# Antibody Fv variants against a Gracilimonas response regulator

The target is a response regulator transcription factor from Gracilimonas sp.

Target sequence: MDLDKLKTLSGREIEVLKLVAAMKTSAEIAESLLLTPKTVENHRGCIAKKLDLKGNNSVLRYAVKYRTEIKNFTIRPK

Starting Fv, numbered sequentially along each chain: VH: QVQLVESGGGVVQPGRSLRLSCAASGFTSSNYTMHWVRQAPGKGLEWVAVMFNITELEDYVDSVKGRFTISRDNSKNTLYLQMNRLRAEDTAVYYCARPQRVRDSSGGSPEVYFTLVWGQGTTVTVSS VL: DIQMTQSPSSLSASVGDRVTITCRASQGVDDEFGWYQQKPGKAPKRLIYATDKLESGVPSRFSGSGSGTEFTLTISSVQPEDFVTYYCLQGYDTSLTFGGGTKVEIK

Structure prediction before any mutation:
């Protein structure tokens, strides 16, 4: 887990990542954050890019792998 | 019915402090991302601060970082903006704002869209 | 931060004119975009959400269009009560960003 890359995530991206780690779908995340599912998918794409993740469902696989660390992760968004 | 009521504005000298309050009713404020937005006399709207509902992280416009602190008291259902070391350029009407869920069922399933509910504002005047 | 460039900053129109106001975002904001109206001494009033969806109770002469980075508010036939200030807003990112405003003035 690359902490320098995680620090590049926006506050919205951190919220999305934590909800993916909680096994929420993009539709459920959109409901929780009052966004559209399309916007949630775009944030997931941005997370994958910033974390240099590859392949299908890369953000989900990453979030499952580091679930405990992501749950406890605290970064001030900038 | 959803309502946001700001209070705590007033006239103060530069360098002084004020705490603004935003009393929420009709919803639980800790379930929503909450914002402060301001408008200087004759100027446009400027976002000031946010408190996220899930992470409870805070963020601020650069001009107020280190001087302003957003906070929440869940027992009072109230959002606060602590404003320290006030400057003349902080003179504005301050609004609190909340995302609002708008459902559109025209496509068979309700879609949830972003919009804002605003309070009526409280006026802060910082005069030298 | 997402920059919102609203134009024009002011315009003059006569009652019955078609008025067009534009906002450009520095990056894509999807449909997390809306238009607000503000009368003097009042809080902003919601007009348009999700790019093109009309808020309940807003007259049908108001419409929104655009996508991604370029958005337009149109008033098909300006009425006397419409000579006020308009703002665009993006809610895609965590810091809300408003356009600089457009004051619509009677000619």
């Amino acid at each position: 887990m690359d902490l320098d890359k995680l620090k590049t995530l926006s506050g919205r991206e951190i919220e999305v990542l934590k909800l993916v780690a909680a096994m929420k779908t993009s539709a459920e995340i959109a409901e929780s954050l009052l966004l559209t599912p399309k916007t949630v998918e775009n944030h997931r794409g941005c997370i994958a890019k910033k974390l240099d993740l590859k392949g299908n469902n890369s953000v989900l696989r990453y979030a499952v792998k580091y679930r405990t660390e992501i749950k406890n992760f605290t970064i001030r968004p900038k | 019915q959803v309502q946001l009521v700001e209070s705590g504005g007033g006239v103060v000298q530069p360098g002084r402090s004020l705490r603004l309050s935003c009393a929420a009713s009709g919803f639980t404020s800790s379930n929503y991302t909450m914002h402060w937005v301001r408008q200087a006399p004759g100027k446009g709207l400027e976002w000031v601060a946010v408190m996220f509902n899930i992470t409870e992280l805070e963020d601020y416009v650069d001009s107020v970082k280190g001087r302003f602190t957003i906070s929440r008291d869940n027992s009072k259902n109230t959002l606060y903006l602590q404003m320290n070391r006030l400057r003349a350029e902080d003179t504005a009407v301050y609004y609190c704002a909340r995302p609002q869920r708008v459902r559109d069922s025209s496509g068979g399933s309700p879609e949830v869209y972003f919009t804002l509910v605003w309070g009526q504002g409280t006026t802060v005047t910082v005069s030298s | 931060d997402i920059q919102m460039t609203q134009s024009p900053s002011s315009l003059s129109a006569s009652v019955g004119d078609r008025v067009t106001i534009t906002c450009r975002a520095s990056q894509g904001v999807d449909d997390e975009f809306g238009w607000y109206q503000q009368k003097p001494g009042k809080a902003p009033k919601r007009l348009i959400y999700a790019t093109d969806k009309l808020e309940s109770g807003v007259p049908s002469r108001f419409s929104g269009s655009g996508s991604g980075t370029e958005f337009t508010l149109t008033i098909s036939s300006v009425q006397p009560e419409d000579f006020v200030t308009y703002y665009c807003l993006q809610g895609y990112d965590t810091s809300l960003t408003f356009g600089g405003g457009t004051k619509v003035e009677i000619k």

All structures and effects described here are model predictions, and no binding was measured.

## VH T55R and VL D30N

With VH T55R and VL D30N, the Fv is predicted to bind about as tightly as the starting design, which remains the incumbent. In CDR-H2, Thr55 rests against target Glu15 and Lys18, whereas Arg55 finds no stable partner. In CDR-L1, Asn30 keeps the hydrogen bonds of Asp30 to target Thr39 and Asn42 and lies against Lys38, suggesting that these bonds need no negative charge.

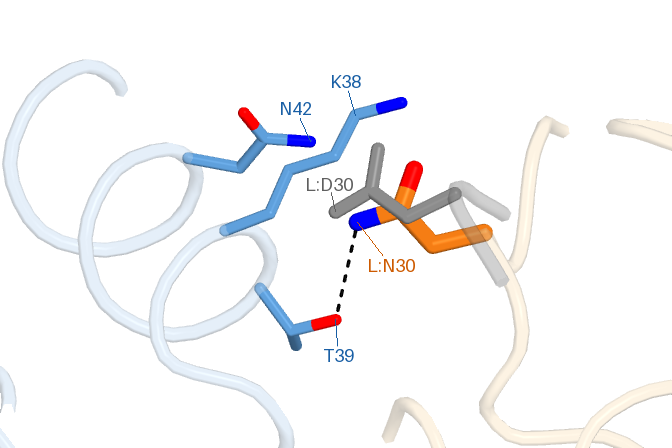
VL D30N beside target Lys38, Thr39 and Asn42, with the old side chain gray, the new one orange and target residues blue. Throughout, dashed lines are the polar contacts of just the one model drawn; the text goes by what most predictions agree on, which may be fewer bonds.

## VH P99V and VH V112Q

The pairing of VH P99V and V112Q is a predicted regression from the incumbent. Both CDR-H3 positions face target Leu34, which Pro99 grazes and Val112 contacts directly. Polar glutamine may suit that leucine poorly, but the variant cannot be placed reliably, so the cause is uncertain.

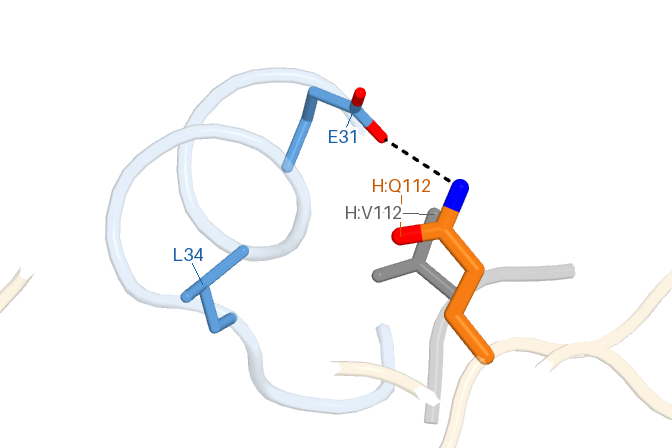
VH V112Q with target Glu31 and Leu34.

## VH R101Y and VH F114G

For the VH R101Y and F114G variant, predicted affinity declines. In CDR-H3, Arg101 forms a salt bridge with target Glu31, hydrogen-bonds to its backbone and leans on Leu34, which Phe114 only brushes. Tyrosine cannot supply the charge, and glycine may loosen the loop, although no dependable structure emerges to test either explanation.

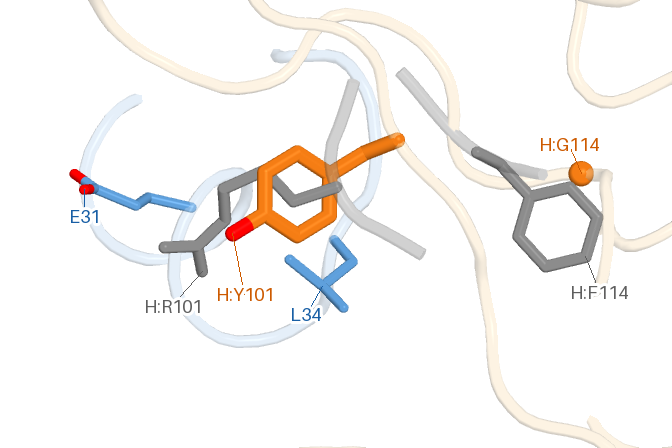
VH R101Y and F114G with target Glu31 and Leu34.

## VH N53H and VL Y92D

VH N53H with VL Y92D leaves the modelled hold on the target looser. Asn53 in CDR-H2 has only marginal contact with target Glu15 and Ser32. Tyr92 in CDR-L3 lies against target Thr39 and His43 and bonds to His43 through its own backbone. The new binding mode is unresolved, but a short, charged aspartate would be unlikely to cover the same surface.

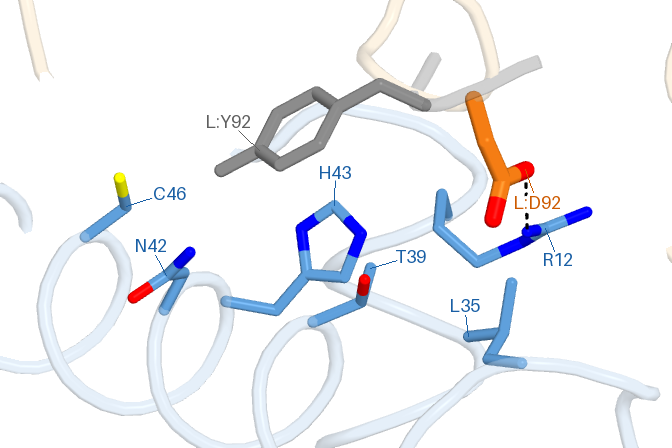
VL Y92D among target Arg12, Leu35, Thr39, Asn42, His43 and Cys46.

## VH Y113L and VL Y92E

With VH Y113L and VL Y92E, predicted binding suffers. The mutations remove one aromatic ring from target Thr36, contacted by CDR-H3 Tyr113, and another from target Thr39 and His43. Either loss could matter, and the model settles on no clear arrangement for the variant.

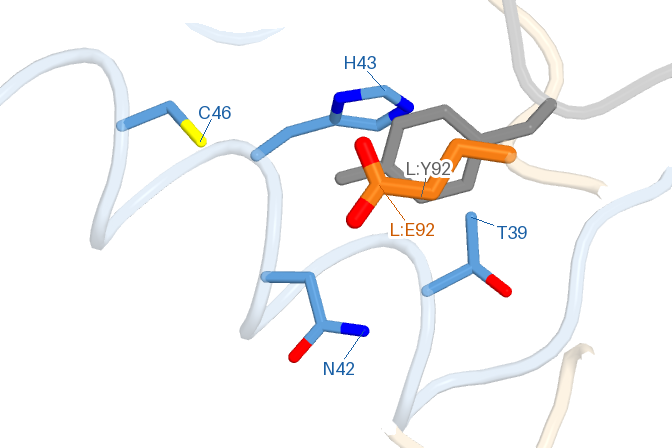
VL Y92E with target Thr39, Asn42, His43 and Cys46.

## VH F52T and VL T94S

The Fv carrying VH F52T and VL T94S is predicted to bind much more tightly and becomes the incumbent. In CDR-H2, Phe52 contacts target Gly11 and Glu15, while Thr52 retains only Glu15. In CDR-L3, Thr94 sits against target Gly11 and Arg12, while Ser94 merely skims these and Glu15.

Nearby, VH Thr55 gains a hydrogen bond to target Glu15 and contact with Leu19, and VH Leu57 reaches Lys18, although VH Ile54 loses Leu19 and Leu33. Smaller side chains may let the loops settle better against this helix, but the two contributions cannot be separated.

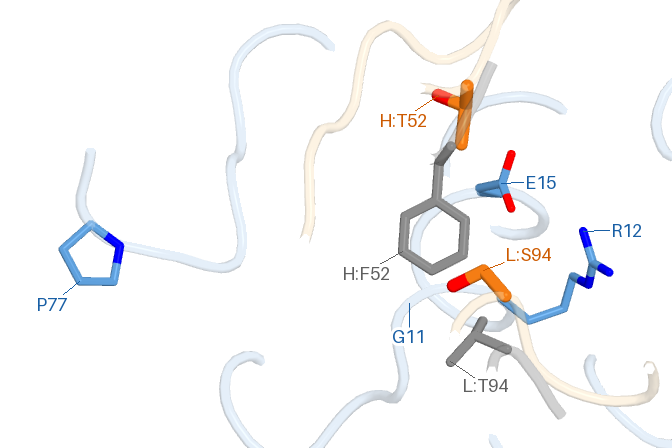
VL T94S and VH F52T with target Gly11, Arg12, Glu15 and Pro77.

## VH R101Y and VH V112I

Combining VH R101Y and V112I gives a large predicted regression from the incumbent, with no trustworthy model of the complex. Tyr101 again forfeits the salt bridge to target Glu31, a plausible cause shared with the earlier R101Y design. Isoleucine preserves the hydrophobic character of Val112, but its extra bulk could also crowd target Leu34.

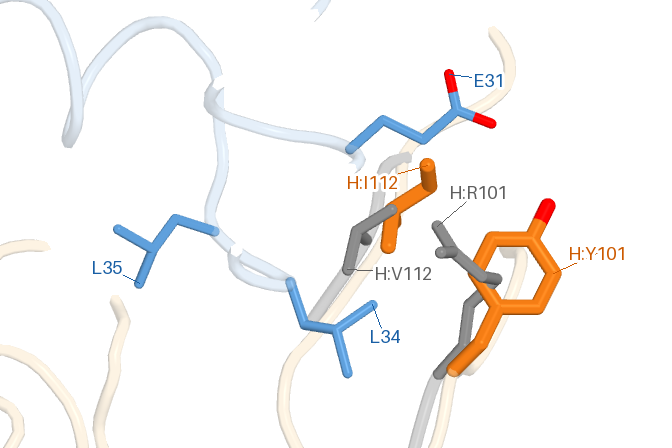
VH V112I and R101Y with target Glu31, Leu34 and Leu35.

## VH V112A and VL Y92T

For the VH V112A and VL Y92T variant, computed affinity falls sharply. Alanine offers target Leu34 less surface than valine does. Threonine removes the ring that covers target Thr39 and His43, at a position whose backbone now bonds to both Arg12 and His43. Lost packing is a reasonable inference, though the variant's placement is too uncertain to confirm it.

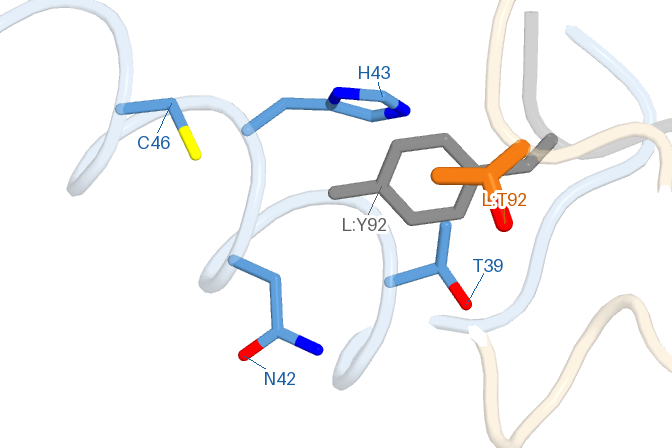
VL Y92T with target Thr39, Asn42, His43 and Cys46.

## VH E58I and VL S95V

VH E58I with VL S95V leaves the predicted hold as it was, and the incumbent stands. In CDR-H2, a glancing contact between Glu58 and target Arg76 gives way to an equally faint one between Ile58 and target Ile75. Neither serine nor valine at CDR-L3 position 95 engages the target consistently, so both sites appear peripheral.

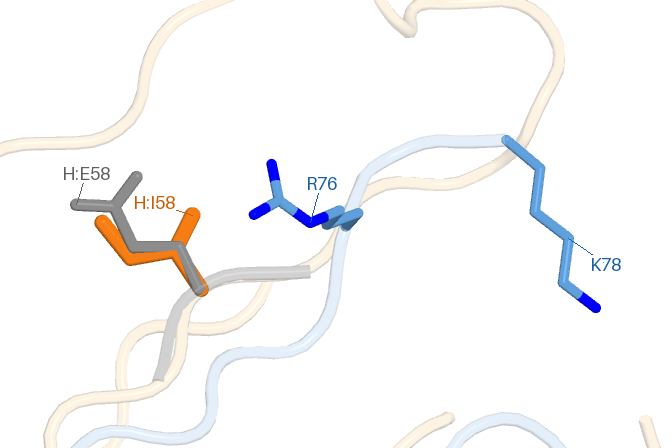
VH E58I near target Arg76 and Lys78.

## VH T55N and VL S94Q

Under VH T55N and VL S94Q, modelled binding weakens. Thr55 hydrogen-bonds to target Glu15 and contacts Lys18 and Leu19, whereas Asn55 keeps only Lys18. VH Ile54 also loses target Ser32. Gln94 makes its own hydrogen bond to Glu15 and fuller contact with target Gly11 and Arg12, but this apparently fails to compensate, or brings unhelpful bulk.

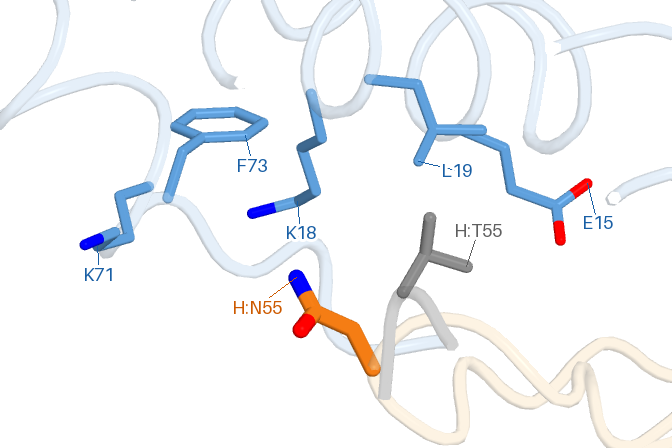
VH T55N with target Glu15, Lys18, Leu19, Lys71 and Phe73.

## VH I54V and VH P99Y

With VH I54V and P99Y, the Fv is predicted to bind far more loosely. Val54 keeps the contact of Ile54 with target Ser32 and adds Leu33, while Tyr99 grazes target Arg12 where proline grazed Leu34. The whole binding orientation shifts: VH Thr55 and Leu57 leave target Lys18, and VH Arg101 loses its salt bridge with Glu31 and approaches the like-charged Arg12. Exchanging attraction for repulsion probably contributes to the decline.

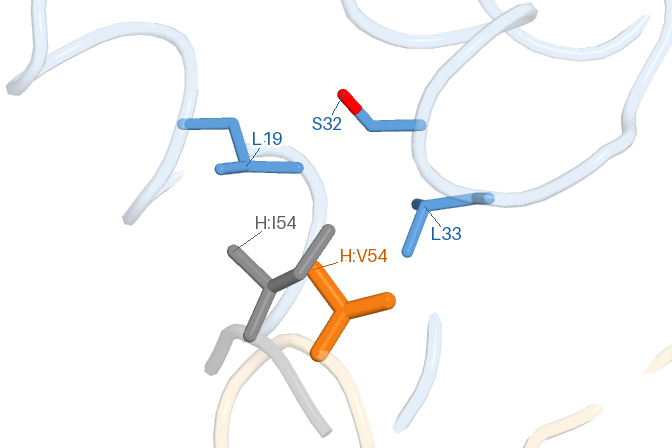
VH I54V with target Leu19, Ser32 and Leu33.

## VH E58W and VL Y92W

VH E58W plus VL Y92W yields essentially no predicted change from the incumbent, and neither is carried forward. Trp58 meets target Arg76 more fully than glutamate does. Trp92 preserves the backbone bonds to target Arg12 and His43, covers Thr39 and His43, and extends to Asn42, while VL Glu32 loses a hydrogen bond to Thr36. This tolerance suggests that position 92 needs a broad aromatic surface more than tyrosine itself.

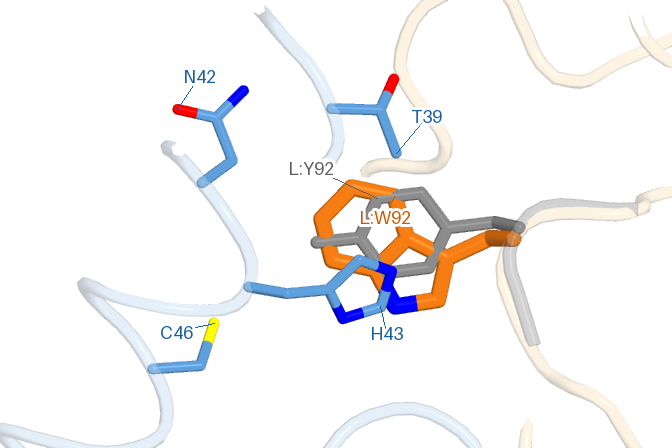
VL Y92W with target Thr39, Asn42, His43 and Cys46.

## VL D30V and VL E55Q

For the VL D30V and E55Q variant, predicted affinity improves, making it the new incumbent. Val30 gives up the hydrogen bonds of aspartate to target Thr39 and Asn42 and instead nestles against both residues and Lys38. VL Tyr92 gains contact with Asn42 and new hydrogen bonds to Asn42 and His43, although VH Thr55 loses Leu19 and VH Leu57 loses Lys18.

Valine may cost less to bury than aspartate while freeing Asn42 for the tyrosine. VL position 55, in CDR-L2, has no persistent target contact before or after, but an indirect effect of E55Q cannot be excluded.

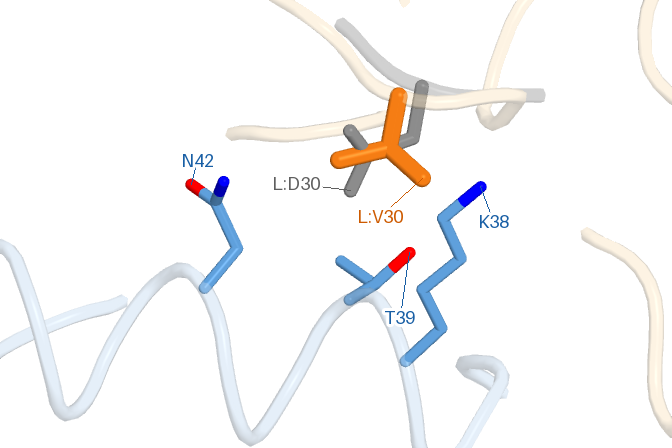
VL D30V with target Lys38, Thr39 and Asn42.

## VH V112P and VL V30D

VH V112P with VL V30D leaves the computed hold much looser. The restored Asp30 recovers its hydrogen bonds to target Thr39 and Asn42, while VL Tyr92 loses Asn42, consistent with competition for that residue. Pro112 contacts target Thr36 in place of Leu34, and VH Arg103 loses a salt bridge with Glu31, although VH Arg101 gains a bond to the Ala30 backbone. Proline may therefore reshape CDR-H3, and the loss cannot be assigned to the reversion alone.

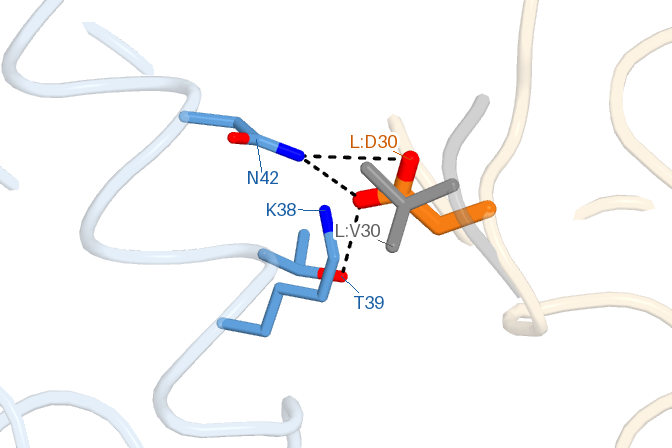
VL V30D with target Lys38, Thr39 and Asn42.

## VH L57F and VH P99Y

With VH L57F and P99Y, predicted binding is poorer. Leu57, which lies against target Ile14 in the incumbent, becomes a phenylalanine contacting Gly11. Tyr99 keeps proline's contact with target Leu34, but VH Val112 loses it. VH Thr55 also leaves target Lys18, and the VL Gly91 backbone no longer bonds to Arg12. The larger rings appear to disturb their neighbours.

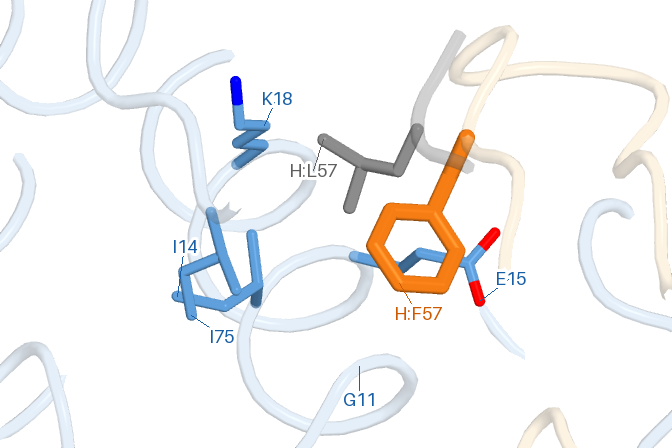
VH L57F with target Gly11, Ile14, Glu15, Lys18 and Ile75.

## The resulting design and what the predictions favor

The best design carries VH F52T and VL D30V, E55Q and T94S. It is predicted to bind far better than the starting Fv, with moderate confidence in the modelled interface.

Final sequence: VH: QVQLVESGGGVVQPGRSLRLSCAASGFTSSNYTMHWVRQAPGKGLEWVAVMTNITELEDYVDSVKGRFTISRDNSKNTLYLQMNRLRAEDTAVYYCARPQRVRDSSGGSPEVYFTLVWGQGTTVTVSS VL: DIQMTQSPSSLSASVGDRVTITCRASQGVVDEFGWYQQKPGKAPKRLIYATDKLQSGVPSRFSGSGSGTEFTLTISSVQPEDFVTYYCLQGYDSSLTFGGGTKVEIK

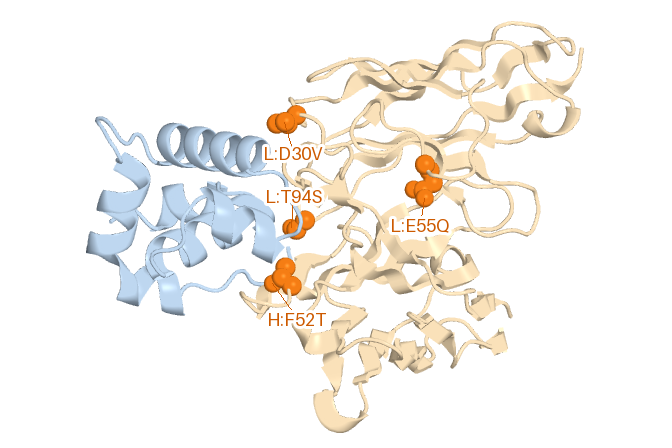
The whole final complex, with the target pale blue, the binder pale orange and side chains that differ from the start as orange spheres.

Around target Leu34, the predictions favor a hydrophobic cluster of VH Tyr32, Pro99 and Val112, flanked by VH Arg101 and Arg103 in salt bridges with Glu31. Target Thr36 is met by VH Tyr113 and by VL Glu32, which hydrogen-bonds to its backbone and to Thr39.

Along target Lys38, Thr39, Asn42 and His43, they favor a small nonpolar residue at VL 30 beside an aromatic at VL 92. The VL Gly91 and Tyr92 backbones bond to target Arg12, and VL Asp93 bonds to Ser10 and the Arg12 backbone. Near target Gly11 and Glu15, small hydroxyl-bearing residues at VH 52, VH 55 and VL 94 fare best, with VH Leu57 against Ile14.

The predictions argue against removing the charge at VH 101, replacing VH Pro99 or Val112, and putting small or acidic residues at VL 92. Added hydrophobic bulk at VH 58 or VL 95 brings no evident gain. Because every mutation was made alongside another, these preferences remain inferences from pairs.